# Shaping a nanobody against a zincin protease

A glutamate sits between two histidines on a helix of our target, a zincin superfamily protease from Bacteroidales, forming the family's signature zinc-binding motif. Here we compare mutants of a nanobody modelled against this site. Structures and outcomes are all computed rather than measured, with each effect inferred by comparing predicted interfaces.

Target: MRVIENKYLPPAGYGAIMLFGVIFVRTGVKLSPRTIRHEEIHKRQMIEMLVLFFYLWYGIEWLIRLIQYRNRKEAYRNISFEREAYANDELTPYDRTVFAWTKYLKNND

Starting nanobody: EVQLLESGGGLVQPGGSLRLSCAASGFTDDDYYDSWVRQAPGKGPEWVSGIYAKNGETYYADSVKGRFTISRDNSKNTLYLQMNSLRAEDTAVYYCARDYPYPFGLSEYYRGQGTLVTVSS

Computed backbone of the complex, before any changes:
């Protein structure tokens, strides 16, 4: 995963942002390895969704989860993309199949 | 007003030990990743060790494995780094840091002011 230290991104109040498969960190920020792996999973999701459709699906699903859970943090944690990332960001390596996030769409036991 | 405050730094001889502490206050979330990050004079920041709050799993950079131990006392909201078998190369300002993930690829990042550790004869 490429990590770029810079003075401009993200805006004040945040330390890092992943955009288009690249992590931008503010000066002095050193992300944990688990956070980097989390964003690597999102990079793979983004590529297979042609970037634009990743962001569209992410936003639509977050709205659906917000209605379902009526809690912003719970909605975030239950987006299928985020479920996959949180479930697998501790794995080294993560042997991921294409469109693996689709397994996380439903609340299955 | 979120705050991380490091303490326990000082001068120690090679082979010695120090224990760093980081007191956290003002945080309301419980799903975060705590780290110790050090910065030697004239160098960029180096990730040293981390602990994931949710499950207690610990992680170490290869340079410190077997010598440093990270731990957390949840009742005191305090992060610790036990440093043993210290070497001159461990001389740095040690910061505690907290990663908090945020939607759309953002992350909140908090870092204390740092505590200086000097390993010298």
């Amino acid at each position: 995963m490429r990590v770029i230290e810079n003075k401009y991104l993200p805006p004040a109040g945040y330390g890092a942002i992943m955009l288009f498969g690249v992590i931008f960190v503010r000066t002095g920020v050193k992300l944990s390895p688990r956070t980097i792996r989390h964003e690597e999973i999102h990079k793979r999701q983004m590529i297979e969704m042609l970037v634009l459709f990743f962001y569209l699906w992410y936003g639509i699903e977050w709205l659906i989860r917000l209605i379902q859970y009526r809690n912003r943090k719970e909605a975030y944690r239950n987006i299928s993309f985020e479920r996959e990332a949180y479930a697998n960001d501790e794995l080294t390596p993560y042997d991921r199949t294409v469109f693996a996030w689709t397994k996380y769409l439903k609340n299955n036991d | 007003e979120v705050q991380l405050l490091e303490s326990g730094g000082g001068l120690v001889q090679p082979g010695g030990s120090l224990r760093l502490s980081c007191a956290a206050s003002g945080f309301t979330d419980d799903d975060y990743y705590d780290s110790w990050v050090r910065q030697a004079p004239g160098k960029g920041p180096e990730w040293v060790s981390g602990i994931y709050a949710k499950n207690g799993e610990t992680y170490y950079a290869d340079s410190v494995k077997g010598r440093f131990t990270i731990s957390r006392d949840n009742s005191k909201n305090t992060l610790y780094l036990q440093m043993n078998s210290l070497r001159a190369e461990d001389t740095a300002v040690y910061y505690c840091a907290r990663d908090y993930p945020y939607p759309f690829g953002l992350s909140e990042y908090y870092r204390g002011q740092g505590t200086l550790v000097t390993v010298s004869s």

Numbering runs sequentially along each chain, not by an antibody scheme. Every change is in the nanobody, and each mutant is built on, and compared with, the best design so far.

## CDR3 and a CDR2 neighbour

We begin with Tyr59Asn/Tyr102Glu. In CDR2, Tyr59 grazes the target's Arg34, Arg37 and Glu90, while Tyr102 in CDR3 leans on target Tyr14. Per the model, the pair probably enhances recognition, and both changes stay. Asn59 makes no steady contact and Glu102 still meets Tyr14, so the contacts don't explain the gain.

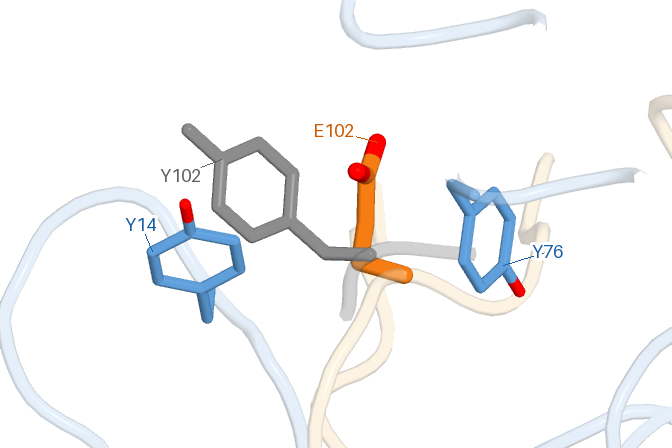
Tyr102Glu beside target Tyr14 and Tyr76, with the old side chain gray, the new one orange and target residues blue. Only one of the repeated predictions is pictured each time, with dashes for its possible hydrogen bonds; the text goes by what most predictions agree on, which may be fewer bonds.

Pro103Leu/Gly105Pro replaces a proline resting against target Tyr76 and a glycine whose backbone hydrogen-bonds to that of target Met18. This mutant is predicted to bind far worse and is dropped. Leu103 lands elsewhere, among the target's Ala16, Ile23, Thr35 and Glu39. The Met18 bond disappears, as does the one from nanobody Phe104's backbone to target Tyr58. Proline's missing amide hydrogen may matter at 105, though either change could reshape the loop.

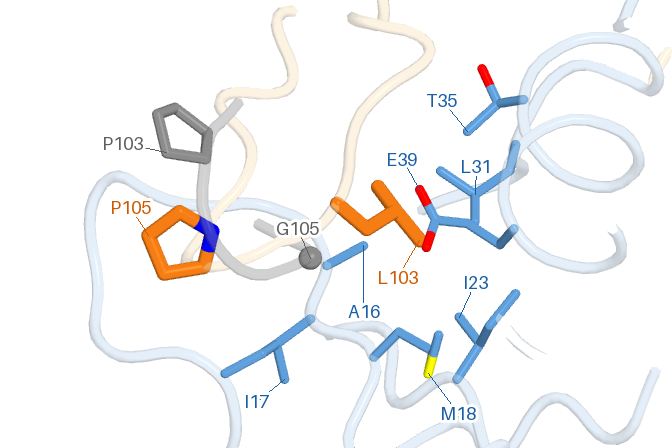
Pro103Leu/Gly105Pro near target Ala16, Met18 and Glu39, with the old binder laid onto the new pose.

Glu108Lys reverses a charge lying against target Tyr14. Predicted binding improves, and the lysine is kept. It retains that contact and hydrogen-bonds to the backbone of target Gly13, although simply removing the acid may be what helps.

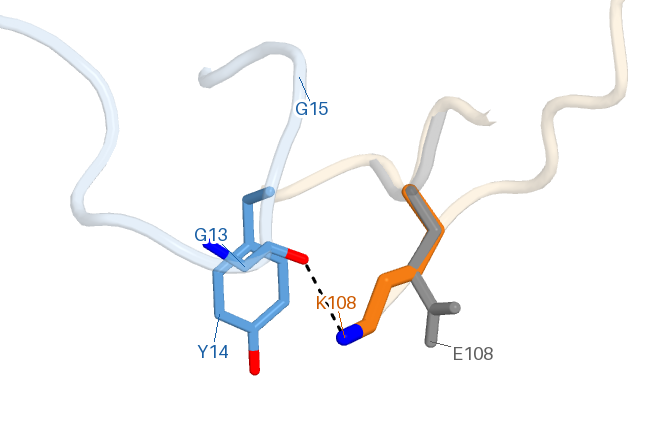
Glu108Lys beside target Gly13, Tyr14 and Gly15.

Next comes Asp99Leu/Ser107Tyr. Asp99 touches target Leu31 and hydrogen-bonds to Ser32 and Thr35, while Ser107 pairs backbone to backbone with target Gly15 and Ala16. The model says this likely enhances binding, so both changes carry forward. Leu99 settles against target Gly15 and Val29. Tyr107 keeps the pairing, nestles against target Ala16 and Thr35, and hydrogen-bonds to Glu39, the motif's glutamate. The nonpolar contact, the hydroxyl's longer reach or both could be responsible.

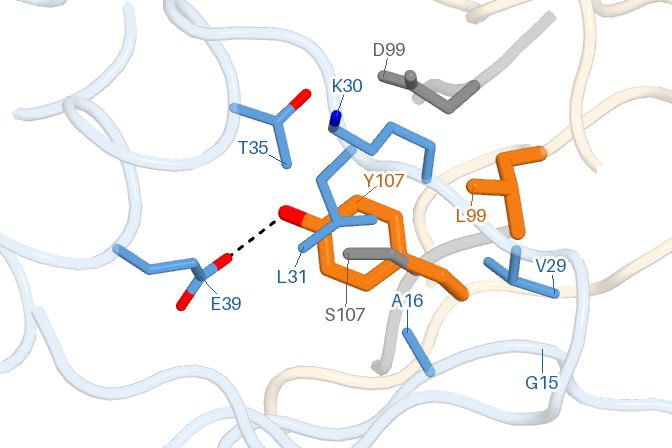
Asp99Leu/Ser107Tyr among target Gly15, Ala16, Val29, Thr35 and Glu39.

## Around the target's basic residues

Asp29Gln/Leu99Met alters a CDR1 aspartate salt-bridged to target Lys73 and the leucine beside target Gly15 and Val29. The computed result is equivalent, so neither change is adopted. Gln29 has no lasting contact, while Met99 additionally reaches target Leu31. A loss and a gain may cancel, or both may be minor.

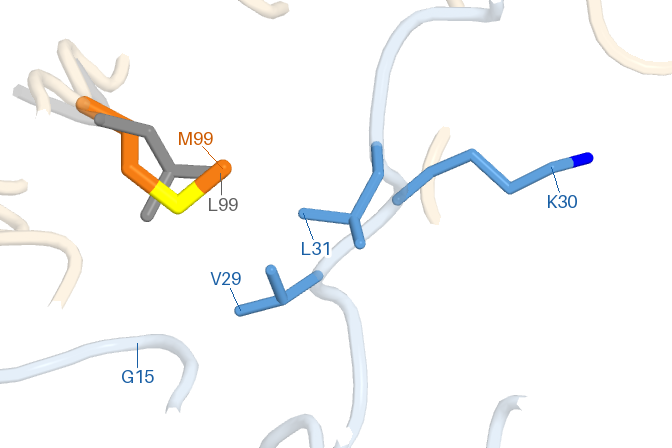
Leu99Met beside target Gly15, Val29 and Leu31.

Asp29Glu/Lys108Val lengthens that same partner of Lys73 and replaces the lysine against target Tyr14. In silico, affinity should not shift, and the best design so far stands. Glu29 only brushes Lys73, but nanobody Asp30 bridges to target Lys73 and Arg77, perhaps compensating. Val108 still touches Tyr14, suggesting that this position needs no positive charge.

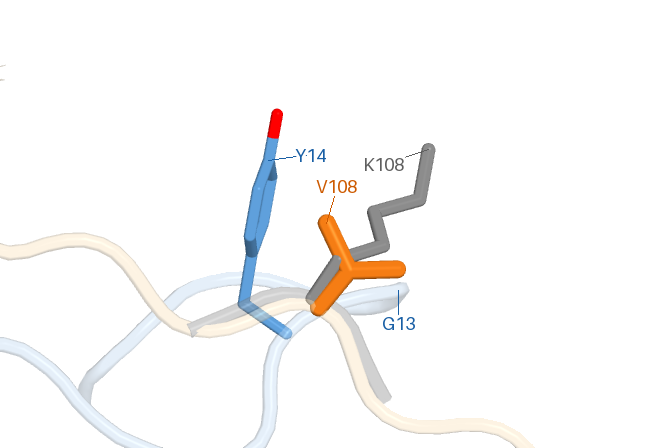
Lys108Val beside target Gly13 and Tyr14.

Tyr52Asp/Tyr100Glu swaps out tyrosines that lie against, and hydrogen-bond to, target Arg34 and Lys73 respectively. Per the model, recognition probably improves, and both acids are kept. Asp52 forms a salt bridge with Arg34 and a hydrogen bond with target Ser32. Glu100 has no steady partner, while nanobody Asp29 and Asp30 take over from Asp31 at target Arg77. Negative charge plausibly suits this basic surface, but neither change can be credited alone.

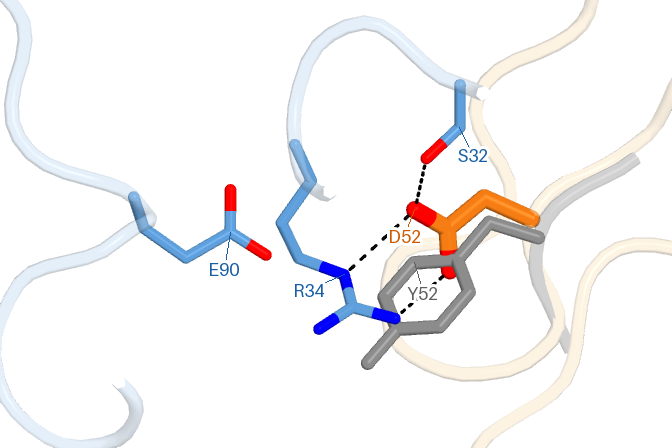
Tyr52Asp near target Ser32, Arg34 and Glu90.

## The cleft and its rim

Leu99Trp/Pro101Trp enlarges residues touching target Val29 and Tyr76 respectively. This mutant is expected to bind far worse and is set aside. Trp99 meets target Gly15 and Val29, and Trp101 reaches target Thr35, His38, Tyr76 and Tyr86. Meanwhile CDR1's contacts rearrange, with Asp31 losing its hydrogen bond to Tyr86. The rings may displace neighbouring loops, or CDR3 may miss proline's stiffness.

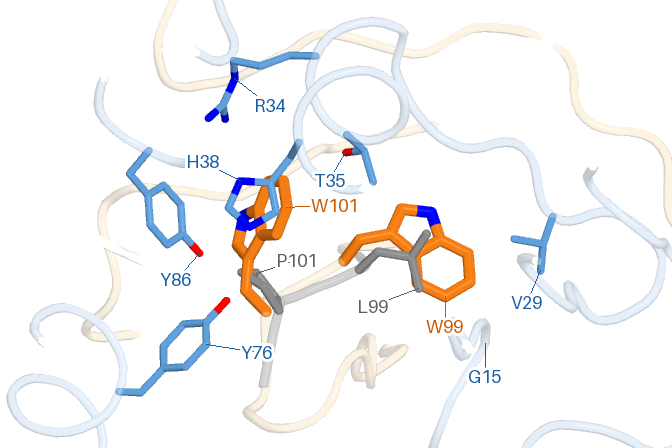
Leu99Trp/Pro101Trp among target Val29, His38, Tyr76 and Tyr86.

Tyr33Leu changes a CDR1 ring lying along target Lys30, Leu31 and Ser32. Modelled binding holds, and the tyrosine stays. Leucine still covers Leu31 and Ser32, which may be all this position needs.

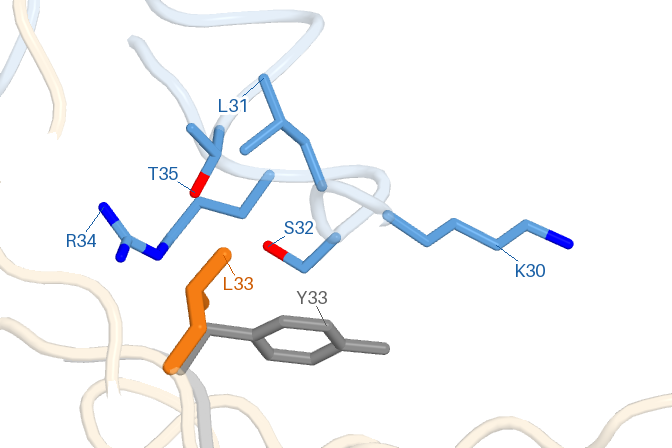
Tyr33Leu beside target Lys30, Leu31 and Ser32.

In Asn59Ile/Gly105Leu, the asparagine now sits against target Pro33, and the glycine bonds to target Met18's backbone. From what the model says, there is likely no effect on binding, so neither change is kept. Ile59 still meets Pro33. Leu105 preserves the backbone bond and adds contact with target Met18, His42 and Phe54. There seems to be room here, but little reward for filling it.

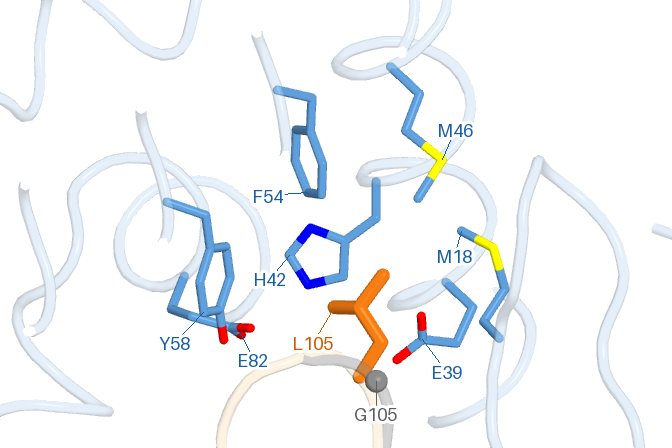
Gly105Leu near target Met18, His42 and Phe54.

Asp52Trp/Pro103Glu replaces the partner of target Ser32 and Arg34, along with the proline tucked against target Trp62 and Tyr76. The computed outcome is far worse, and the mutant is discarded. Trp52 still touches Ser32 and Arg34 but cannot form the salt bridge. Glu103 leaves Tyr76 and bridges to target Arg72, while nanobody Asp29 and Asp30 lose target Arg77. Lost charge pairing, a looser loop or both could explain the fall.

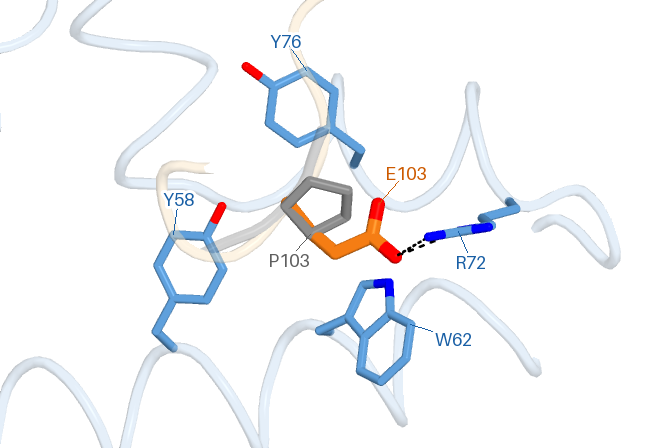
Pro103Glu among target Tyr58, Trp62, Arg72 and Tyr76.

## CDR2 and the strand-pairing stretch of CDR3

Asn55Ser/Leu106Phe changes an asparagine hydrogen-bonded to target Glu90 and a leucine against target Pro11, Tyr14 and Ile17. In silico, this should not alter affinity, and it is not carried forward. Ser55 only skims target Arg34 and Glu90, and Phe106 keeps Tyr14 and Ile17. A new salt bridge from nanobody Lys54 to target Asp89 may offset the lost bond.

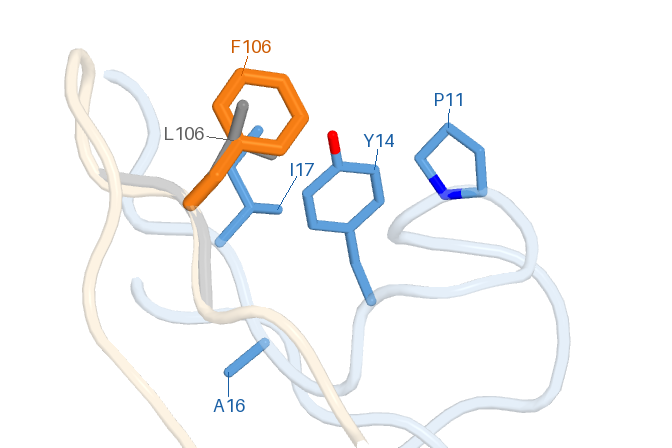
Leu106Phe near target Pro11, Tyr14 and Ile17.

Gly105Phe/Leu106Phe combines that leucine swap with a ring in place of the glycine bonded to target Met18. The model suggests recognition is left intact, and the best design so far remains. Phe105 keeps the bond and reaches target His42, Phe54, Tyr55 and Tyr58, while Phe106 again lets go of Pro11. Extra contact at 105 apparently adds little.

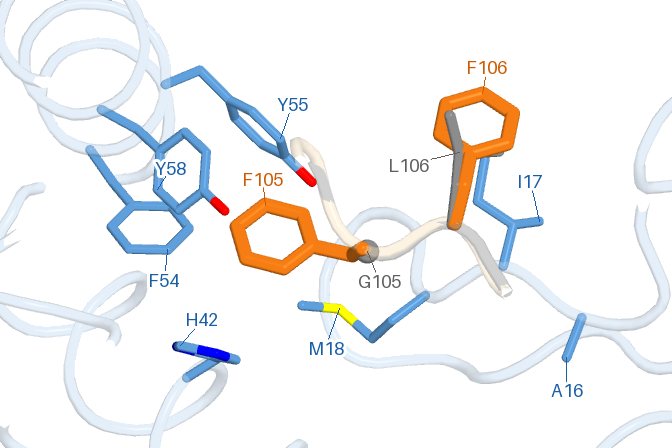
Gly105Phe/Leu106Phe among target Ile17, Met18, His42, Phe54 and Tyr58.

Pro103Tyr/Gly105Trp puts aromatics at the proline touching target Trp62 and Tyr76 and at the glycine paired with target Met18. It is predicted to bind worse and is dropped. Trp105 makes the same contacts as Phe105 did, whereas Tyr103 trades Trp62 for target Arg72. That casts suspicion on losing the proline, although no mutant changes it alone.

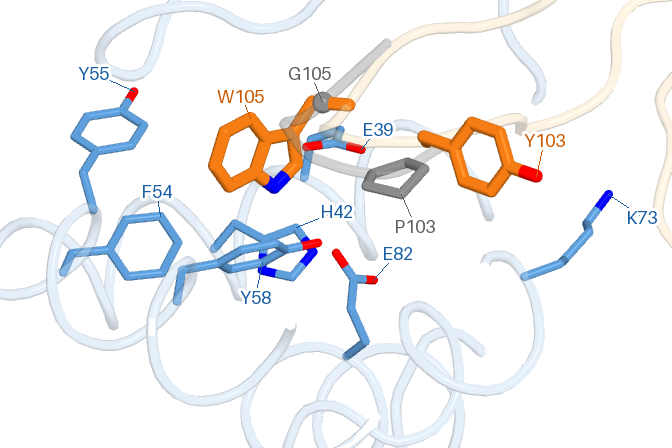
Pro103Tyr/Gly105Trp with target His42, Phe54, Tyr55, Tyr58 and Lys73.

Asn59Trp/Tyr107Trp replaces the neighbour of target Pro33 and the tyrosine hydrogen-bonded to target Glu39. Predicted binding worsens, so neither change stays. Trp59 spreads across target Leu31, Ser32 and Pro33. Trp107 keeps its backbone pairing but loses Glu39. The missing hydroxyl is a plausible cause, though bulk at 59 may contribute.

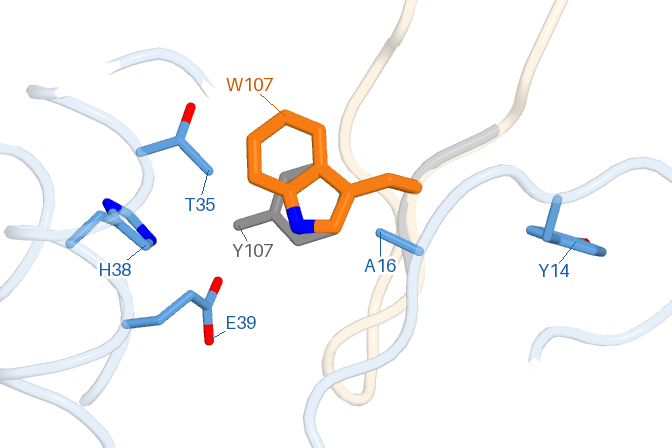
Tyr107Trp near target Ala16, Thr35, His38 and Glu39.

Lys54Trp removes a lysine that rests on target Arg34, close to the like charge of target Arg77. The model indicates that binding is likely unaffected, and the lysine remains. Trp54 touches Arg34 and target Tyr86, so neither the added contact nor the relief from repulsion appears to count for much.

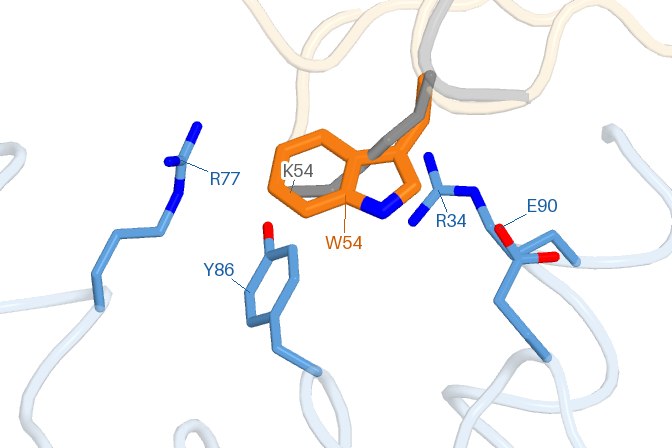
Lys54Trp among target Arg34, Arg77 and Tyr86.

## The whole interface

The best design overall carries Tyr52Asp/Tyr59Asn/Asp99Leu/Tyr100Glu/Tyr102Glu/Ser107Tyr/Glu108Lys. It is predicted to bind far better than the start, with a confidently modelled interface.

Its sequence: EVQLLESGGGLVQPGGSLRLSCAASGFTDDDYYDSWVRQAPGKGPEWVSGIDAKNGETNYADSVKGRFTISRDNSKNTLYLQMNSLRAEDTAVYYCARLEPEPFGLYKYYRGQGTLVTVSS

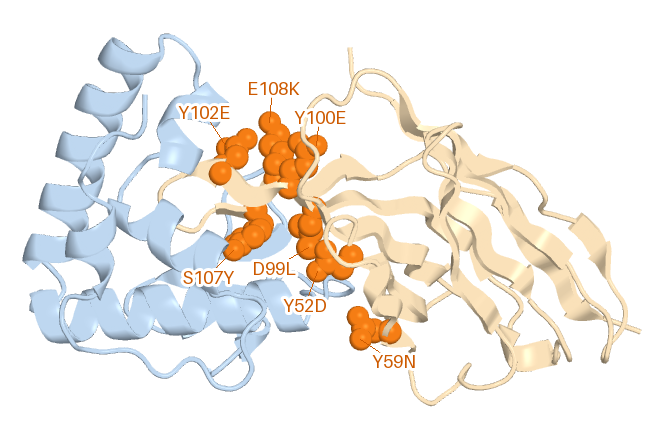
The final complex, with the target pale blue, the nanobody pale orange and side chains that differ from the start as orange spheres.

The predictions favor a CDR3 whose backbone, at 105, 107 and 109, pairs with the target's stretch from Gly13 to Met18. They favor tyrosine at 107 to reach target Glu39, and Pro103 and Phe104 against the aromatic patch of target Tyr58, Trp62 and Tyr76. Leucine or methionine suits 99, and lysine or valine seems preferable to glutamate at 108. Around this core, acids at 52 and in CDR1 complement target Arg34, Lys73 and Arg77.

Positions 33, 54, 55 and 106 tolerate the alternatives tried, and 105 accepts leucine or phenylalanine. The cautions all come from paired changes: the predictions argue against replacing Pro103, putting proline at 105, or placing tryptophan at 52, at 99 and 101 together, or at 59 and 107 together. On this target, they reward preserved loop shape and matched polar groups more than added bulk.